# Tuning a helical minibinder against a LysR-type protein

The starting design is an 83-residue, three-helix minibinder that lays its second helix across a bacterial HTH LysR-type domain-containing protein.

Target sequence: MIQLQRLEGFYWVARCEGYARAARSFPYPITQPGVHQQVKRLEEELGVRLFERVGKDRVILTPEGRTLYDYVAPFLDGLPAVARSLRSGEMGGRLRIHASGHMLRYLLPPWLRRLQSQRPDIEVELFESKVPAVAAVRSGEADLLVDHLPEVPPDFEARQVGKTRPFLVFPSNHPLVRKGPVNPKQLGDEPFITYSADLQLRELQLSALAHHGVTPRRLHAADSSETILGFVAAGLGYSLLASLQPKGPRVPGVVAQPVTSPAREFPIYAAWRKSAHAHPLRTVLLSLAPEL

Starting binder: DPILDRFDRELERLARRVDRRNRNGGSSADARAADIRLENAMYYLGFLMGYYAMFNPLSEEEYRQYESTMDRLIALFLRFRAS

Backbone model:
Amino acid sequence: MIQLQRLEGFYWVARCEGYARAARSFPYPITQPGVHQQVKRLEEELGVRLFERVGKDRVILTPEGRTLYDYVAPFLDGLPAVARSLRSGEMGGRLRIHASGHMLRYLLPPWLRRLQSQRPDIEVELFESKVPAVAAVRSGEADLLVDHLPEVPPDFEARQVGKTRPFLVFPSNHPLVRKGPVNPKQLGDEPFITYSADLQLRELQLSALAHHGVTPRRLHAADSSETILGFVAAGLGYSLLASLQPKGPRVPGVVAQPVTSPAREFPIYAAWRKSAHAHPLRTVLLSLAPEL
Amino acid sequence: DPILDRFDRELERLARRVDRRNRNGGSSADARAADIRLENAMYYLGFLMGYYAMFNPLSEEEYRQYESTMDRLIALFLRFRAS
């Protein structure tokens, strides 16, 4: 009925907004007239026009074209992920996991250790993401994401795999720490180490300190929690960090103190795209997920 | 609360971007990239809100504002996906 090559022609013309650009974007050699013919035959078969010309070498989708594109694009976008799932399910393969830096450092390593113990044939690729990698999972670049999610997309499944809690962190040799739990009101003149790259996250940290009666007069800044912890260990100041570890960050030279009231937990999810096709490697990984 | 007011302003900015996208959206690679950036911005706002609630106690009034903003963000995700 509809030939896949004609749908491919249509798909690339829609993505590139032009026949010449589409011909250059194909994964195999094709001419511009060839792409034109694929779309023309599809239009003839369906009895509709799929594109309108809007300039030299430029086209846009008609309403009918948009209807077809919305159906076809998820299928073609998802096909590489399905093919990888099929290849990886028999004798091994590769899992691609996108996660925040904290998850990559503290959640995934012991989890992946358990996976390696059961399936030493499975390889993993880990990618750090600054926001939940929903687009990467949807496109098939990632098999799974691990991050905070405010909302689970309707086309996704998710499982809670952890939670973070807030901690104050201090140098272990700090005079105030040696006297017992630190009252935050004692910290006004102590250097606070905050985020340099994320000014909104800095503002949230400073708001939290202000709630506890602290307005730091001196700031240092770094672009990751791990760098901040290194500066705290060196005695350069204190910080306020979220940690998935129950007693806070476990770093030599650092003492962590929970923020007591009111403490909310921020859940961490593993999330993946719903699929009719099983992903055997992901299924094994999820069976070994950390217990809450 | 200045931070909750900032979340509300950012949500309104995102809502205007979603509404423009829903009126004018294309199917090109550029349009897909713009959709990804817009969806990422909505997830980042949700992350900031969750982080804020984790570290900060909220008064009764602040909690109502927080919940209203979160409800509107979830509704915005639905509008983004319905188009």
């Amino acid at each position: 009925m509809i030939q896949l090559q004609r749908l491919e022609g249509f798909y690339w013309v829609a993505r590139c907004e032009g026949y010449a650009r589409a011909a250059r974007s194909f994964p195999y050699p094709i001419t511009q007239p060839g792409v034109h013919q694929q779309v023309k035959r599809l239009e003839e078969e369906l009895g509709v026009r799929l594109f309108e010309r809007v300039g030299k070498d430029r086209v846009i989708l008609t309403p009918e074209g948009r209807t077809l594109y919305d159906y076809v694009a998820p299928f073609l976008d998802g096909l590489p992920a399905v093919a990888r799932s099929l290849r990886s399910g028999e004798m091994g393969g590769r899992l691609r996991i996108h996660a925040s830096g904290h998850m990559l450092r503290y959640l995934l390593p012991p989890w992946l250790r358990r996976l390696q113990s059961q399936r030493p044939d499975i390889e993993v690729e880990l990618f750090e993401s600054k926001v939940p990698a929903v687009a990467a999972v949807r496109s098939g670049e990632a098999d799974l994401l691990v991050d905070h999610l405010p909302e689970v997309p309707p086309d996704f499944e998710a499982r809670q795999v952890g939670k973070t809690r807030p901690f104050l962190v201090f140098p272990s040799n700090h005079p105030l720490v040696r006297k017992g739990p630190v009252n935050p009101k004692q910290l006004g003149d102590e250097p606070f180490i905050t985020y340099s790259a994320d000014l909104q996250l800095r503002e949230l940290q400073l708001s939290a300190l202000a709630h506890h009666g602290v307005t730091p007069r001196r700031l240092h800044a770094a672009d990751s929690s791990e760098t901040i912890l290194g500066f705290v260990a060196a005695g350069l100041g204190y910080s306020l960090l979220a940690s998935l570890q129950p007693k806070g960050p476990r770093v030599p030279g650092v003492v962590a103190q929970p923020v007591t009231s009111p403490a909310r937990e921020f859940p961490i999810y593993a999330a993946w795209r719903k699929s009719a096709h099983a992903h055997p490697l992901r299924t094994v990984l999820l069976s070994l997920a950390p217990e809450l | 609360d200045p931070i909750l007011d900032r979340f509300d302003r950012e949500l309104e900015r995102l809502a205007r971007r979603v509404d423009r996208r829903n009126r004018n959206g294309g199917s090109s690679a550029d349009a897909r990239a713009a959709d990804i950036r817009l969806e990422n911005a909505m997830y980042y706002l949700g992350f900031l809100m969750g982080y804020y609630a984790m570290f900060n106690p909220l008064s009764e009034e602040e909690y109502r504002q927080y919940e209203s903003t979160m409800d509107r963000l979830i509704a915005l995700f639905l509008r983004f996906r319905a188009s």

Along helix 2, binder Y43 sits among target P132, V134, L149 and P150, while F47, L48, Y51, M54 and F55 cover a largely nonpolar surface that includes target P166, L201, L204 and F266. Helices 1 and 3 add salt bridges, from binder R6 to target E203 and from binder R81 to target E151.

All structures and outcomes here are computed predictions, and real binding may differ. Each round makes substitutions in the current lead, initially the starting binder.

## Round 1: R32K and Y43A

What happens when helix 2 trades an arginine for lysine and a tyrosine for alanine?

Result: The variant ranks far lower, and the model cannot place it reliably. Lysine keeps the positive charge that lay near target R15, whereas alanine removes the ring nestled between target P132 and P150. That loss is the likelier cause, though the substitutions are not separated.

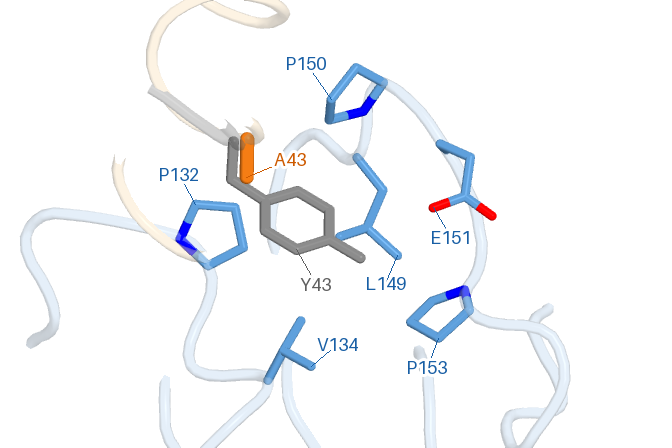
Y43A overlaid on the earlier pose, with the old side chain gray, the new one orange, and target residues including P132, V134 and P150 blue. Each close-up shows one of several predicted models, with close polar atoms joined by dashes; the text goes by what most predictions agree on, which may be fewer bonds.

## Round 2: A29D and F77Y

How do an acid in helix 2 and an extra hydroxyl in helix 3 fare?

Result: This is a poorer predicted binder. Position 29 loses its backbone hydrogen bond to target R15. The ring at 77 leaves target E151 to meet P153 and P154 and hydrogen-bond with R138, but these gains apparently do not cover the losses.

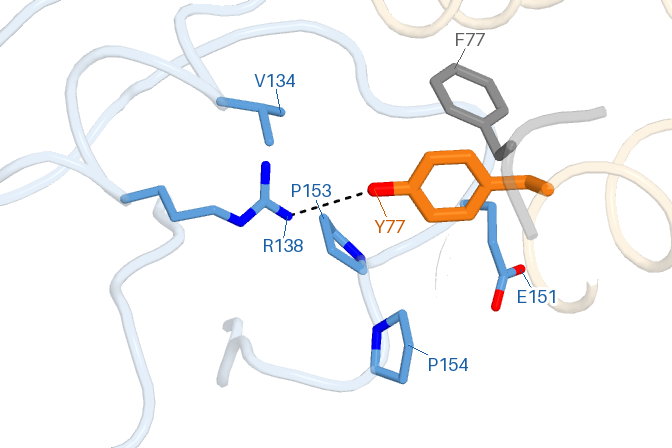
F77Y beside target R138, E151, P153 and P154.

## Round 3: S28L, E39Y and L48H

What if a loop serine becomes leucine while helix 2 takes on tyrosine and histidine?

Result: The combination is predicted to be severely damaging, leaving no dependable pose. Previously, S28 hydrogen-bonded to target E17, E39 paired with target R138, and L48 lay against target Q200 and L204. Each replacement alters the chemistry behind those contacts, so any could be responsible.

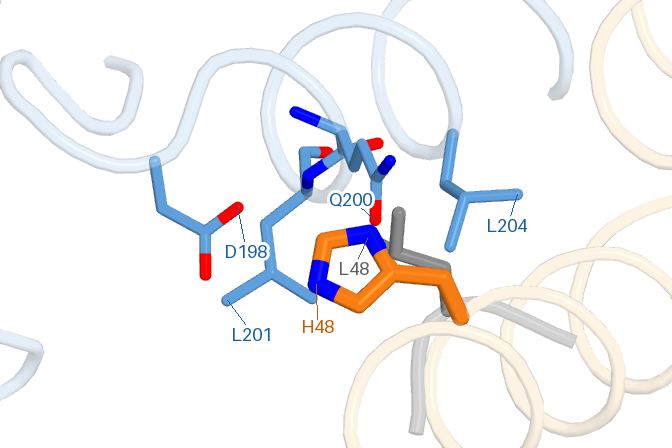
L48H near target D198, Q200, L201 and L204.

## Round 4: Y51F and F55I

What comes of trimming two aromatic side chains late in helix 2?

Result: The pair is predicted to stabilize the complex, and this variant becomes the current lead. F51 keeps the tyrosine's contacts with target L201 and L204. I55 still meets target P166, but exchanges L240, L241 and A242 for L204 and A208. Nearby, binder N56 gains a hydrogen bond to target H211. Shedding a hydroxyl plausibly suits this leucine-rich patch.

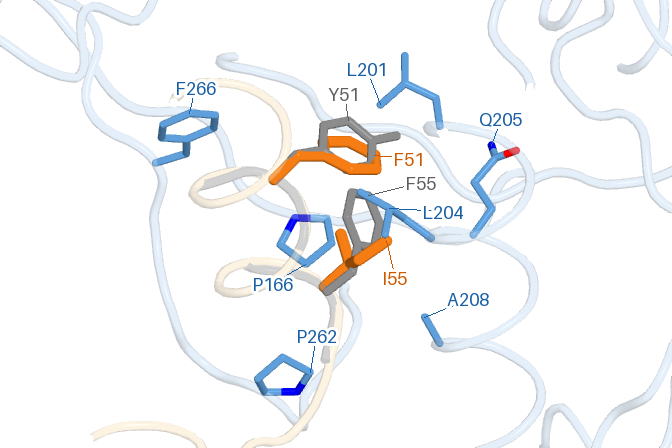
Y51F and F55I among target P166, L201, L204 and A208.

## Round 5: G46K, G50I and A53T

How does helix 2 respond when three small residues grow?

Result: The design ranks lower. Both glycines only grazed the target; now K46 forms a salt bridge with target E151 and I50 reaches target P150 and F266. However, binder Y43 loses its hydrogen bond to target E151 and its contact with P132. The added bulk may disturb an already well-seated tyrosine.

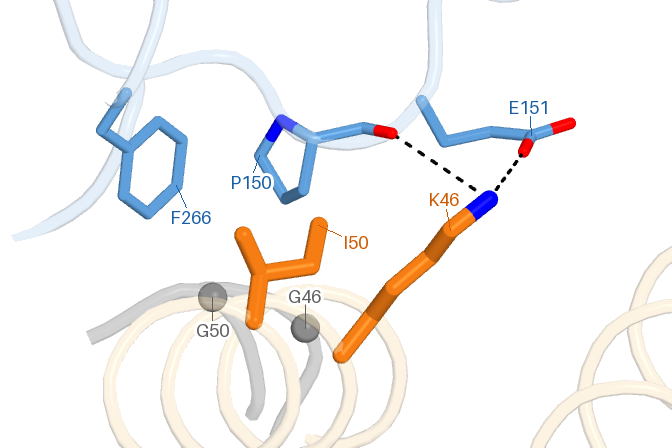
G46K and G50I beside target P150, E151 and F266.

## Round 6: I3M, F77Q and S83N

What do substitutions toward both ends of the binder do?

Result: By the model, this variant is less likely to bind. M3 retains target L204 and adds E203, and position 83 still has no lasting contact. Q77 keeps little of the phenylalanine's contact with target E151, a possible cost, as is the lost hydrogen bond between binder N56 and target S207.

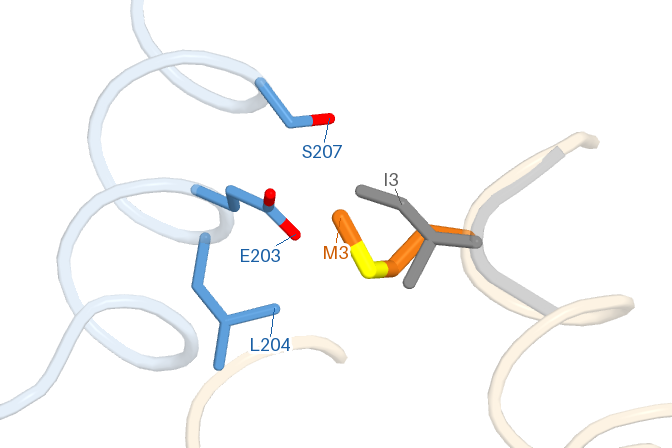
I3M near target E203, L204 and S207.

## Round 7: Y43M and A53T

Can methionine stand in for tyrosine, alongside a threonine at 53?

Result: This is a far poorer predicted binder, with no trustworthy placement. A53 had only a glancing role, while Y43 filled the site around target V134 and L149 and hydrogen-bonded to E151. Methionine offers neither ring nor hydroxyl. Together with round 1, this suggests Y43 is an anchor, although it never changes alone.

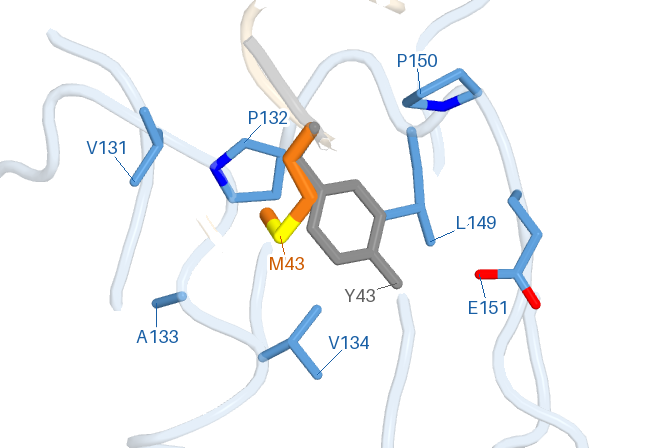
Y43M overlaid on the earlier pose, near target P132, V134, L149 and E151.

## Round 8: F51Y

Does it matter if position 51 regains its hydroxyl?

Result: The substitution is predicted to destabilize the complex greatly, and the pose becomes uncertain. Burying a hydroxyl where F51 met target L201 and L204 may be costly. The starting design accommodated Y51 alongside F55, so the penalty seems to depend on that neighbor.

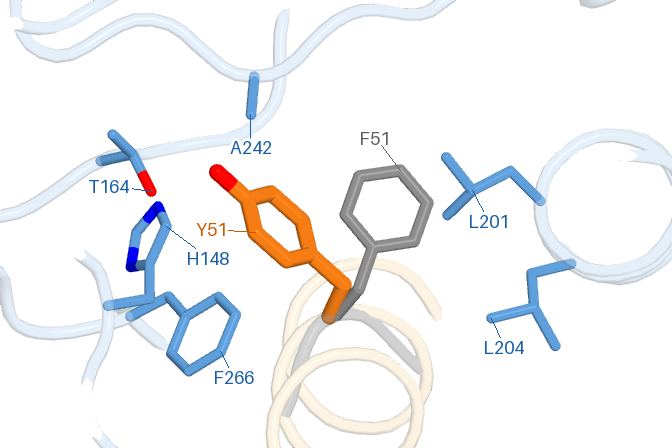
F51Y overlaid on the earlier pose, near target L201, L204, A242 and F266.

## Round 9: R81W

How does tryptophan fare at the end of helix 3?

Result: It ranks far lower, and no convincing complex emerges. R81 rested against target P153 and P154 and paired with E151. Tryptophan removes a likely repulsion from target R138, but losing the salt bridge may matter more in this design.

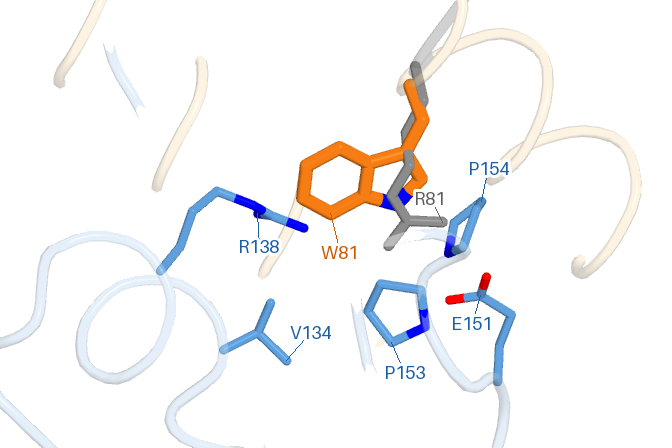
R81W overlaid on the earlier pose, near target R138, E151, P153 and P154.

## Round 10: A29S and I74V

What follows from adding a hydroxyl in helix 2 and removing a carbon in helix 3?

Result: The model finds this variant much less likely to bind. Position 29 loses its faint touch on target E17, and the shorter V74 no longer holds target E151. Binder M54 and N56 also lose contacts. These modest changes do not fully explain so large a drop.

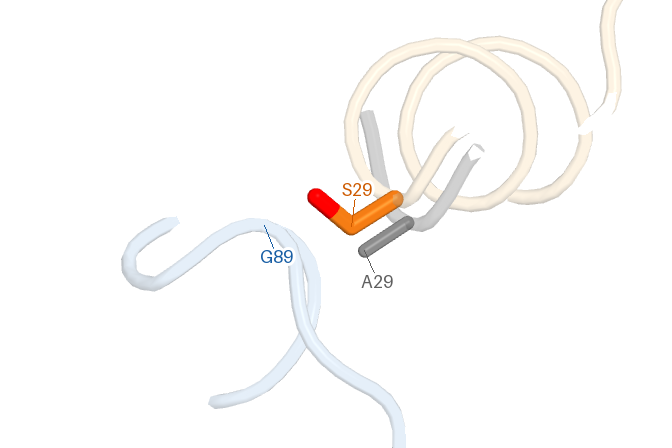
A29S near target G89, with the old binder overlaid on the new pose.

## Round 11: N56A

What if the asparagine in the loop after helix 2 shrinks to alanine?

Result: N56A is predicted to be advantageous and joins the current lead. Alanine gives up hydrogen bonds to target S207, H211 and the A208 backbone, simply resting against A208. Meanwhile, binder D1, I3 and F7 gain contacts with target H211, S207 and L204, respectively. The smaller residue may let helix 1 settle closer.

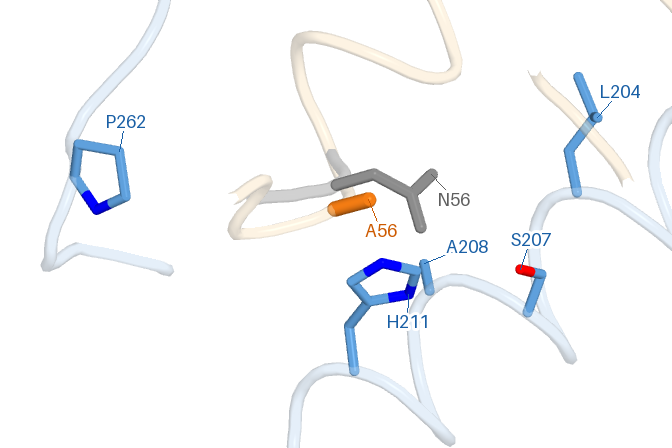
N56A beside target S207, A208 and H211.

## Round 12: Y44R, L78R and R81W

How do new arginines in helices 2 and 3 combine with tryptophan at 81?

Result: The trio makes a better predicted binder and is carried forward. Where Y44 hydrogen-bonded to target D198, R44 forms a salt bridge and also bonds to Q200. Position 78, previously disengaged, now pairs with target E151, and W81 lies along target E151 through P154.

R78 may take over the salt bridge of R81, which would explain the contrast with round 9. Positions 44 and 56 differ too, so no single substitution earns the credit.

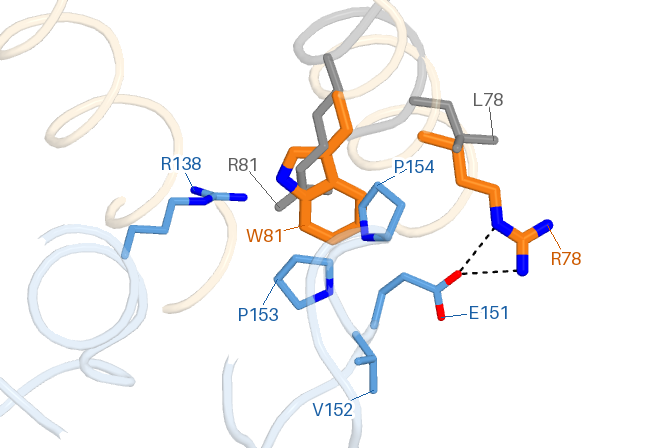
L78R and R81W beside target E151, V152, P153 and P154.

## Round 13: D1N

Does the acidic side chain of the first residue matter?

Result: The variant ranks about the same, and the current lead stays. The hydrogen bond to target H211 fades to a slight touch, suggesting that it contributes little.

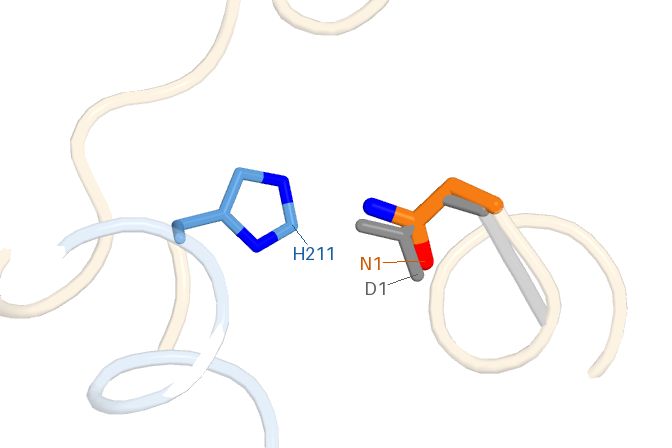
D1N near target H211, with the old binder overlaid on the new pose.

## Round 14: F51V

What happens when valine replaces the ring at 51?

Result: Valine is predicted to be tolerated, with no clear gain, and is not kept. It retains target L204, loses L201 and A242, and picks up F266, while binder L48 now covers target L201. Given round 8, nonpolar character seems more important here than a ring.

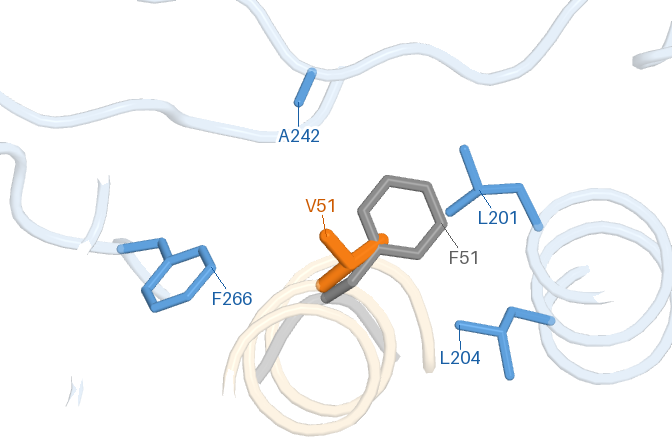
F51V among target L201, L204, A242 and F266.

## Round 15: G50M

Is there room for methionine at this helix 2 glycine?

Result: The ranking is essentially unchanged, so glycine stays. M50 reaches target P150 and F266, but binder F47 loses target F266 and binder I55 loses target P166. Gains and losses may cancel, and bulk at 50 is evidently not always penalized.

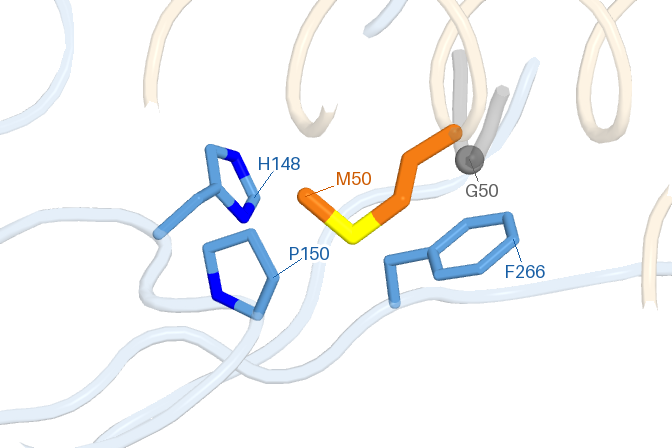
G50M beside target H148, P150 and F266.

## Round 16: N40E

What does a negative charge do midway along helix 2?

Result: By the model, binding is about as likely as before, and the current lead stands. Glutamate leans on target V131 just as asparagine did, with no new partner for its charge.

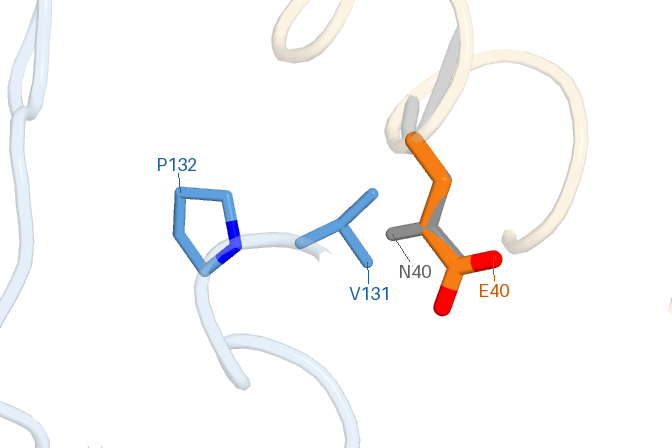
N40E near target V131 and P132.

## Round 17: I36L and F47M

How do two nonpolar exchanges in helix 2 compare with the originals?

Result: The pair ranks about level and is not adopted. L36 preserves the contact with target A135. M47 leaves the phenylalanine's partners, target H148 and F266, for P132, so a flexible chain may find comparable packing nearby.

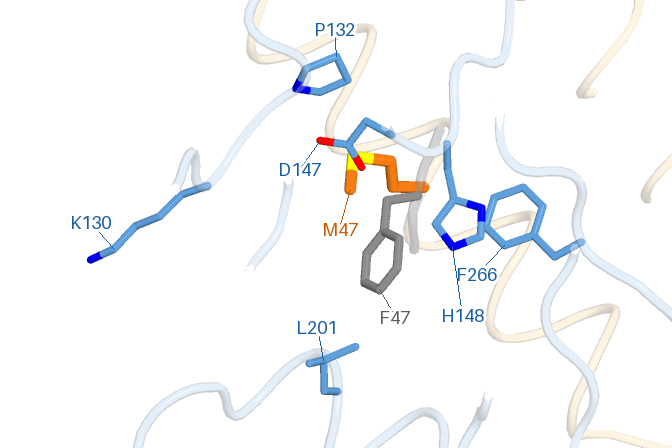
F47M among target P132, H148, L201 and F266.

## The final design: Y44R, Y51F, F55I, N56A, L78R and R81W

The round 12 design is the overall best, a far better predicted binder than the start, with a confidently modelled interface.

Final binder: DPILDRFDRELERLARRVDRRNRNGGSSADARAADIRLENAMYRLGFLMGFYAMIAPLSEEEYRQYESTMDRLIALFRRFWAS

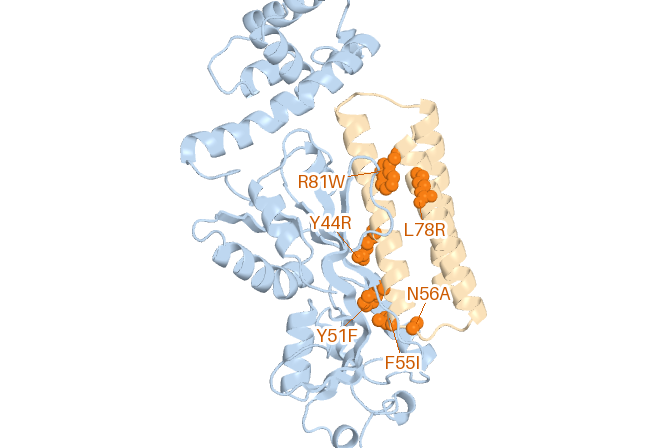
The final complex, with the target pale blue, the binder pale orange, and side chains that differ from the start as orange spheres.

## What this target wants from a binder

The predictions favor a mostly nonpolar face on helix 2. Binder Y43 appears to anchor it between target P132 and P150, while binder positions 47, 48, 51, 54 and 55 cover the surface around target P166, L204 and F266. Phenylalanine or valine suits 51, phenylalanine or methionine suits 47, and isoleucine works at 55 alongside F51. In the following loop, a small alanine at 56 is preferred to hydrogen-bonding asparagine.

Around that core, the model favors complementary charges: binder R6, E39, R44 and R78 opposite target E203, R138, D198 and E151. Binder F77 and W81 add aromatic contact along the target's proline-rich stretch from P150 to P154.

The predictions argue against replacing Y43, putting tyrosine at 51 beside I55, or introducing W81 with no positive partner left for target E151. Combinations that alter F77, shorten I74 or enlarge 46, 50 and 53 together also rank lower. A new contact is best judged alongside whatever it displaces.